Side-chain replacements in a minibinder against a STAS domain-containing protein

The target is a STAS domain-containing protein from unclassified Candidatus Eisenbacteria.

Target sequence, possibly a single domain: MSSTFAPQPRVALVMNLDLSHGRHGATARIELHERDQGRVALVQLGGWLDAVALGRLEDTLRDLELRGVSQLLLDCAAVRHIDYRLVPALVAALDRFEVRAGGCVVCGLSNYLRDLFRLAGCESSMRCWPSAAELLEPPAAPEPGRERAS

Starting binder sequence: MTLTLEELRKILLEEPGVSKDWVDFVMNVLKRIKEDSDLDVEFEVVKEDGKIKELSIYVKPPKQ

All structures and binding effects described here are computed predictions, not measurements.

The first design makes the replacement Val29→Thr in the binder's second helix, where valine rests against target Met15 and Leu17. The prediction is improved binding to the target. Threonine keeps the Leu17 contact, while binder Ile33 reaches target Arg56 and binder Glu54 hydrogen-bonds to target Asn16. Threonine shows no new bond of its own, so the gain may come from small adjustments elsewhere. This design becomes the baseline, the best so far, on which further replacements are made.

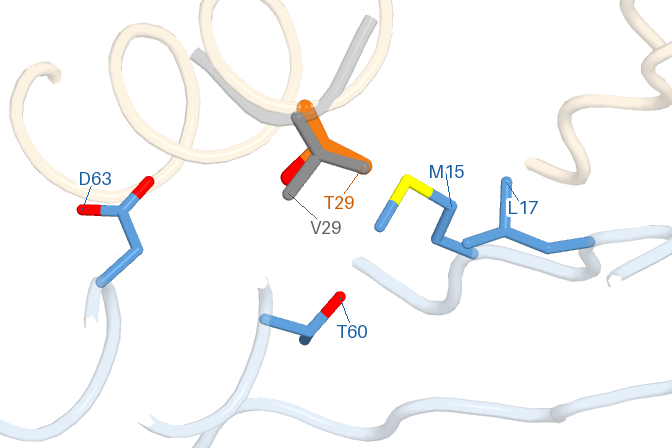
Val29→Thr beside target Met15, Leu17, Thr60 and Asp63, with the old side chain gray, the new one orange and target residues blue. Each close-up shows one of several predicted models, with close polar atoms joined by dashes; some don't hold up in repeat predictions, and the text doesn't count them.

Ile33→Leu/Leu55→Val changes a helix residue touching target Leu17 and Arg56, and a residue in the binder's second strand that only grazes target Leu13, Val14 and Met15. As a variant of the baseline, it is predicted to be a stronger binder. Leu33 makes little contact, but Val55 forms backbone hydrogen bonds with target Val14 and Asn16. Valine's preference for strands may help this pairing, although neither replacement is tested alone. Both are carried forward.

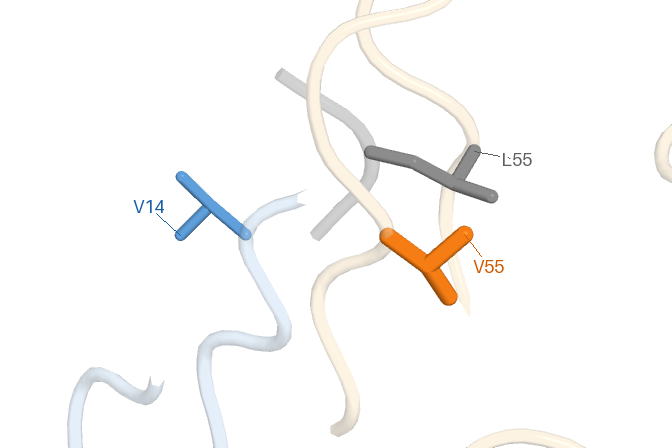
Leu55→Val near target Val14, with the old binder overlaid on the new pose.

Phe25→Glu replaces a ring on the helix that nestles among target Met15, Ile30, Thr60, Asp63, Leu64 and Arg67. With this replacement, predicted binding weakens sharply. The binder adopts a different pose, with Glu25 forming salt bridges to target Arg39 and Arg67. A carboxylate probably suits the largely nonpolar pocket poorly, and the new charge pairs do not appear to compensate. Phe25 stays.

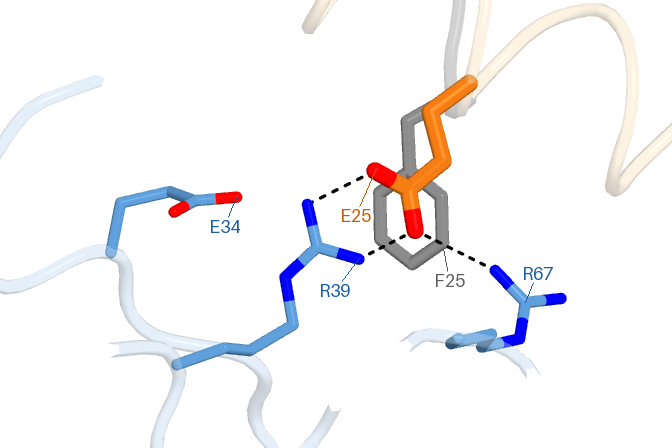
Phe25→Glu with target Glu34, Arg39 and Arg67, the old binder overlaid on the new pose.

Arg32→Asp reverses the charge of a helix residue that lies against target Asp59 and forms a salt bridge with target Asp63. It leaves the modelled hold on the target far looser than the baseline's. Asp32 pairs with target Arg67 in a different pose, plausibly because the acidic patch repels it. Arg32 is kept.

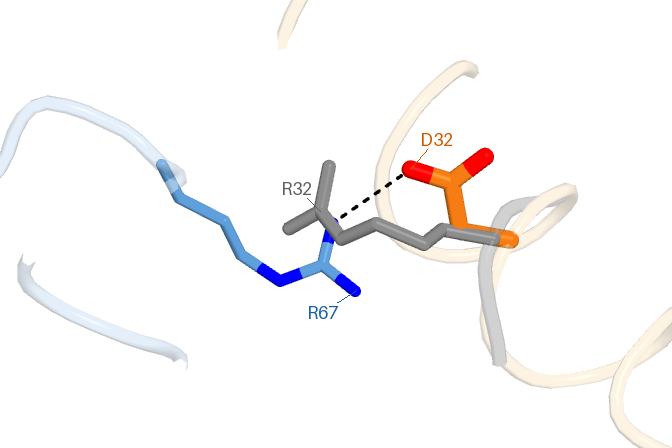
Arg32→Asp with target Arg67, the old binder overlaid on the new pose.

Val26→Tyr/Val59→Asp alters a helix valine touching target Met15 and a strand valine touching target Asp18, Ser20 and His21. The model gives severely impaired binding. The pose shifts, with Tyr26 spreading over target Leu13, Val14, Met15 and Leu32, and Asp59 sitting near the like charge of target Asp18. Added bulk, repulsion or both could be responsible, and neither replacement is kept.

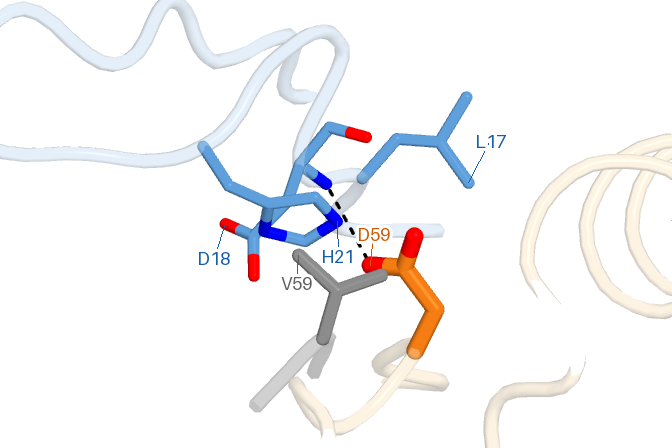
Val59→Asp with target Leu17, Asp18 and His21, the old binder overlaid on the new pose.

Ile57→Thr changes a strand residue whose side chain covers target Met15 and Leu17 and whose backbone pairs with target Asn16 and Asp18. This variant is expected to be a weaker binder than the baseline. Thr57 still bonds to Asn16 but loses the other contacts, suggesting that a smaller, more polar side chain anchors the strand less well. Ile57 stays.

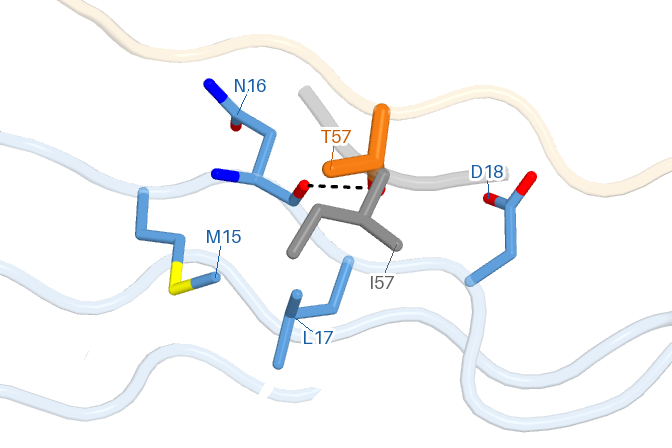
Ile57→Thr beside target Met15, Asn16, Leu17 and Asp18.

Phe25→Met/Lys53→Asp replaces the pocket-filling ring along with a strand lysine that touches target Val11 and pairs with the backbone of target Val14. With this pair, computed binding weakens greatly. The binder cannot be placed reliably, so no contacts explain the loss. Flexible methionine may fill the pocket less well, but its effect cannot be separated from the aspartate's. Both are dropped.

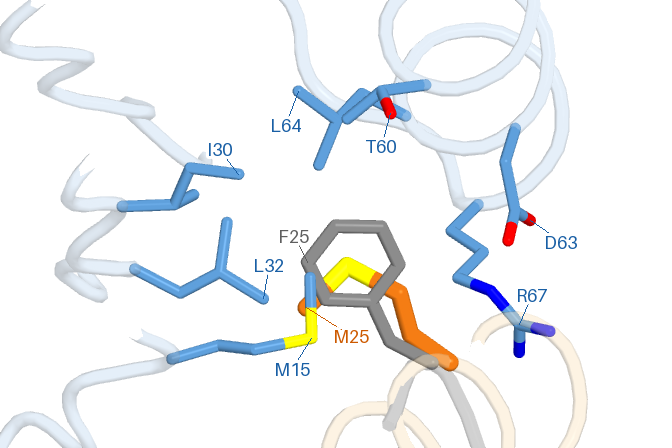
Phe25→Met overlaid on the earlier pose, among target residues including Met15, Ile30, Leu64 and Arg67.

Leu39→Glu changes a binder loop residue that leans on target Arg56. It leaves the predicted hold on the target tighter. Glu39 forms a salt bridge with that arginine and also touches and hydrogen-bonds to target His21. These polar partners probably suit a carboxylate better than a hydrocarbon side chain. This design becomes the baseline.

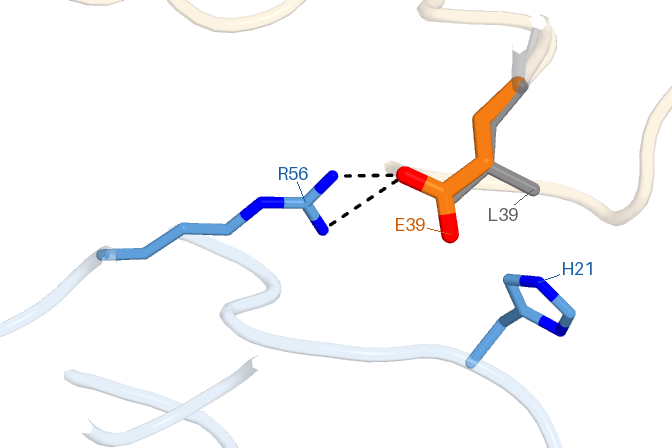
Leu39→Glu beside target His21 and Arg56.

Asp24→Glu lengthens a helix residue whose backbone hydrogen-bonds to target Arg67. The prediction is essentially unaltered binding. Glu24 only brushes the arginine, and binder Val59 loses touch with target His21, so these contacts seem to matter little. The baseline keeps Asp24.

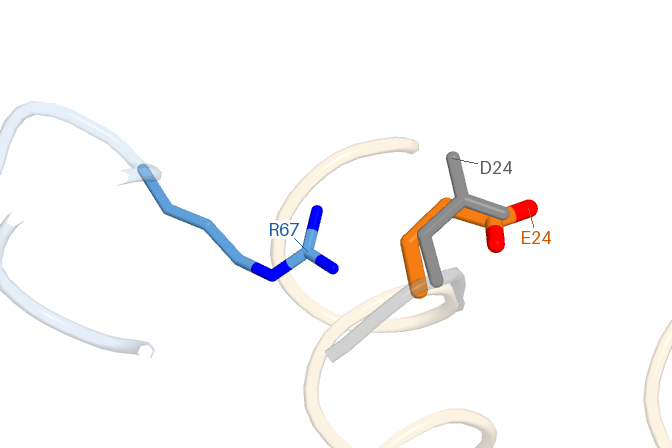
Asp24→Glu beside target Arg67.

Glu54→Ser/Val59→Leu alters the strand, where the glutamate touches target Val14 and hydrogen-bonds to target Asn16, and the valine meets target Asp18 and His21. The variant is modelled as about as effective a binder as the baseline. Ser54 keeps the Val14 contact, and binder Ser56 now bonds to Asn16, possibly compensating for the lost glutamate. Leu59 retains a backbone bond to Asp18 and trades His21 for target Ser20. Neither replacement is adopted.

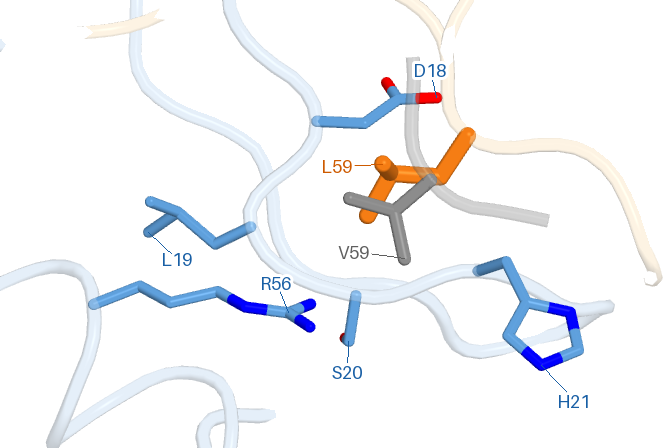
Val59→Leu beside target Asp18, Leu19, Ser20, His21 and Arg56.

Arg32→Glu/Glu54→Asp replaces the arginine facing target Asp59 and Asp63 and shortens the glutamate beside target Val14 and Asn16. With these replacements, predicted binding falls steeply. In a different pose, Glu32 lies near the like charge of Asp63 and pairs with target Arg67, while Asp54 touches target Ala12 and Val14. The resemblance to Arg32→Asp suggests charge reversal as the cause, though this design does not isolate it. The baseline stands.

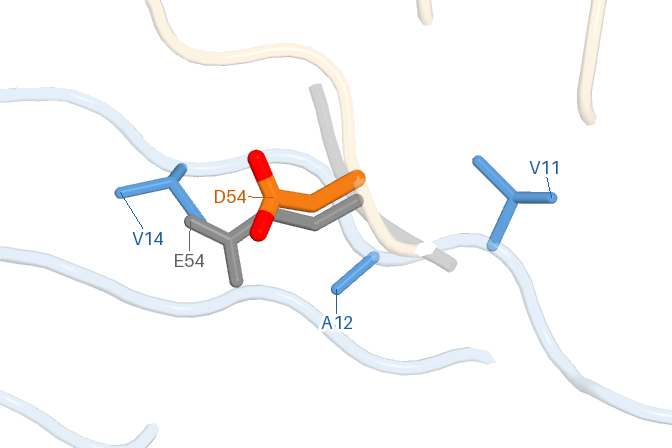
Glu54→Asp with target Val11, Ala12 and Val14, the old binder overlaid on the new pose.

Thr4→Ser changes a loop residue near the binder's N-terminus that has no lasting contact with the target. It leaves the computed hold about as it was. Serine does not engage the target either, which likely explains the result. Thr4 stays.

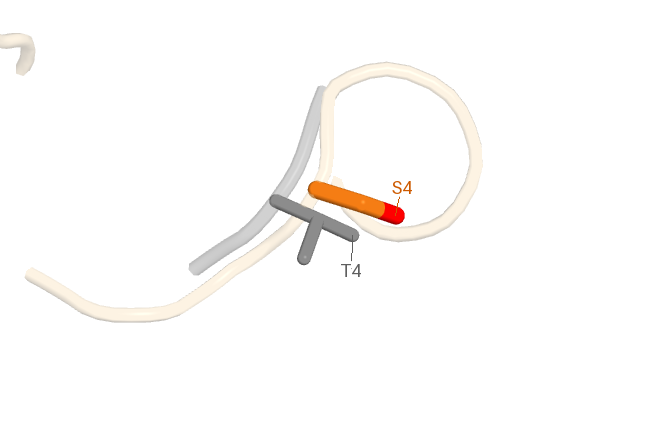
Thr4→Ser, with no target residue near enough to draw.

Arg32→Thr/Ile57→Lys replaces both the salt-bridge partner of target Asp63 and the side chain covering target Met15 and Leu17. The model reports greatly impaired binding. No dependable pose emerges from which to read contacts. Losing the charge pair and putting lysine on a nonpolar surface are both plausible causes, and both replacements are discarded.

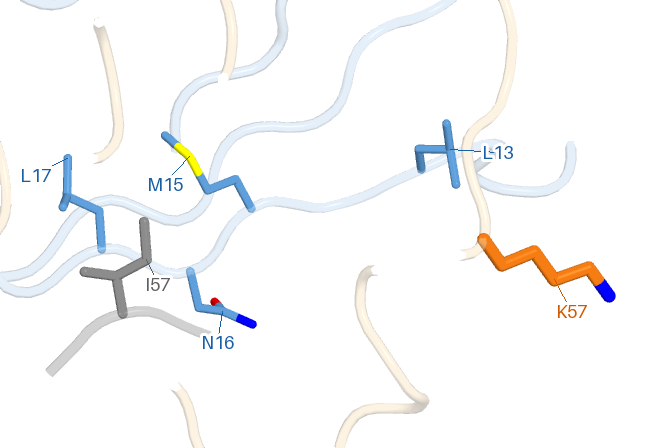
Ile57→Lys overlaid on the earlier pose, with target Leu13, Met15, Asn16 and Leu17.

Val59→Leu, now alone, enlarges the strand residue next to target Asp18 and His21. This variant is predicted to bind about as well as the baseline. Leu59 again keeps the backbone bond to Asp18 and touches target Ser20, while binder Leu33 gains contact with target Leu17. There seems to be room for leucine but no benefit from it, and Val59 stays.

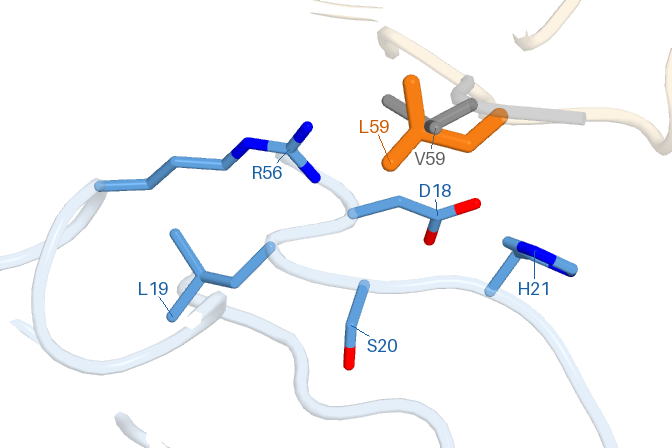
Val59→Leu near target Asp18, Leu19, Ser20, His21 and Arg56.

Glu54→Asp on its own shortens the strand residue that touches target Val14 and bonds to target Asn16. With it, modelled binding holds roughly steady. Asp54 preserves those interactions, and binder Ser56 adds a hydrogen bond to Asn16. This tolerance points to Arg32→Glu as the source of the loss when the two were combined. The baseline keeps Glu54.

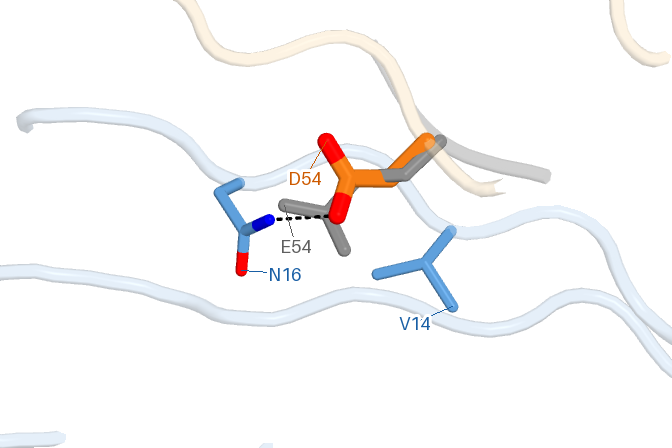
Glu54→Asp beside target Val14 and Asn16.

Trp22→Arg replaces a large ring on the helix that lies across target Leu13, Val14 and Leu32. It leaves the expected hold on the target much looser. Arg22 still touches Leu13 and hydrogen-bonds to the backbone of target Leu32, but a slender, charged side chain probably cannot cover this hydrophobic patch as tryptophan does. Trp22 is kept.

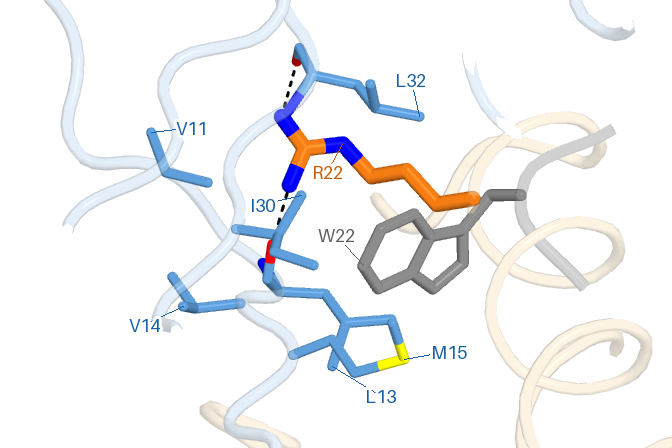
Trp22→Arg among target residues including Leu13, Val14 and Leu32.

Arg32→Gln/Glu39→Ala neutralizes the binder's salt-bridge partners for target Asp63 and Arg56, respectively. The prediction is heavily impaired binding. Gln32 only skims target Asp59, Ala39 makes no persistent contact, and binder Pro61 loses target His21. The missing charge pairs likely account for this, in unknown proportions. Neither replacement is kept.

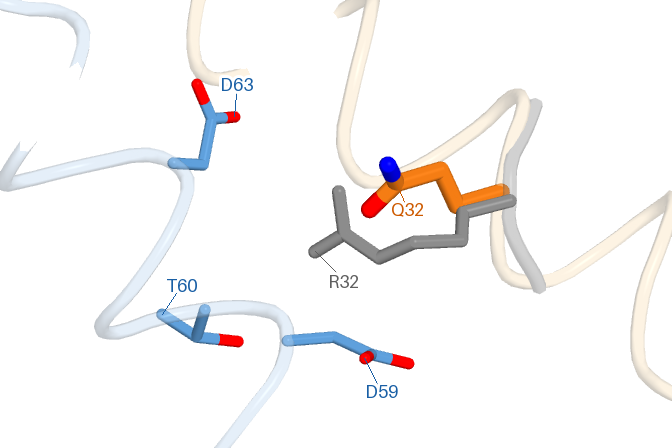
Arg32→Gln beside target Asp59, Thr60 and Asp63.

Ile57→Lys/Tyr58→Phe changes the isoleucine over target Met15 and Leu17 and its neighbour, which has only glancing contact with target Asp18. As a variant of the baseline, it is computed to be a far weaker binder. The pose shifts, neither new residue stays in contact with the target, and backbone pairing at binder position 57 disappears. The earlier threonine result makes lysine the likelier cause, though it is never tested alone. Both are dropped.

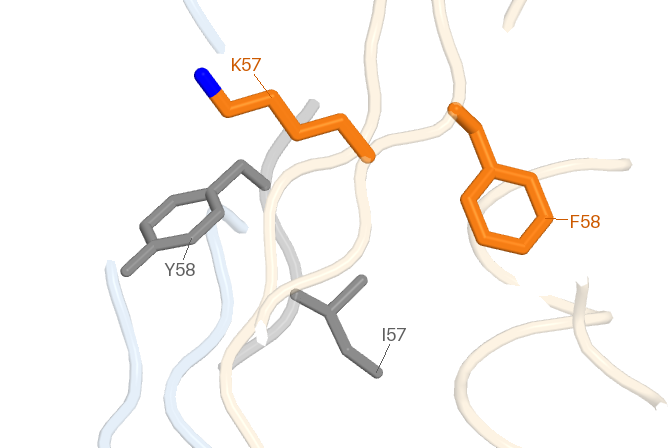
Ile57→Lys/Tyr58→Phe, with the old binder overlaid on the new pose and no target residue near enough to draw.

The best design overall carries Val29→Thr/Ile33→Leu/Leu39→Glu/Leu55→Val and is predicted to bind far better than the starting binder, with a confidently modelled interface.

Final binder sequence: MTLTLEELRKILLEEPGVSKDWVDFVMNTLKRLKEDSDEDVEFEVVKEDGKIKEVSIYVKPPKQ

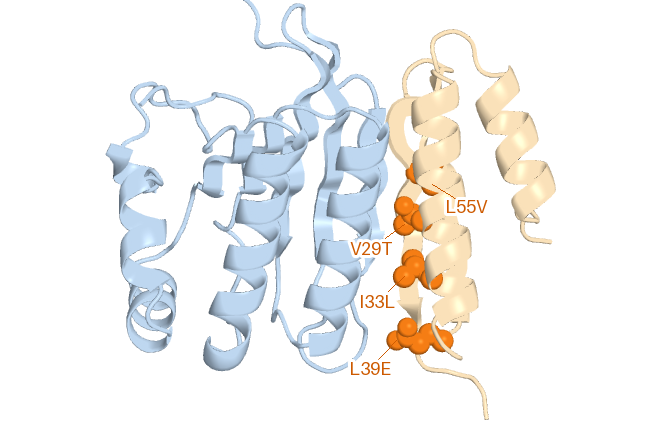
The final complex, with the target pale blue, the binder pale orange and side chains that differ from the start as orange spheres.

Against this target, the predictions favor a helix that covers the hydrophobic surface and a strand that pairs with the target's backbone from Val14 to Asp18. They favor aromatic rings at binder positions 22 and 25, with tryptophan over target Leu13, Val14 and Leu32 and phenylalanine in the pocket around target Met15, Ile30 and Leu64. On the binder strand, nonpolar Ile57 is preferred over target Met15 and Leu17. Complementary charges complete the modelled interface, with binder Arg32 facing target Asp59 and Asp63, and binder Glu39 facing target Arg56 and His21. Binder Thr29 is also favored, as are Leu33 and Val55 taken together, while conservative replacements at binder positions 4, 24, 54 and 59 make little predicted difference.

The predictions argue against charged replacements for the binder's two aromatic anchors, a polar side chain at position 57, and giving up the positive charge at position 32, especially for an acid. They also disfavor Phe25→Met/Lys53→Asp and Val26→Tyr/Val59→Asp, each judged only as a pair.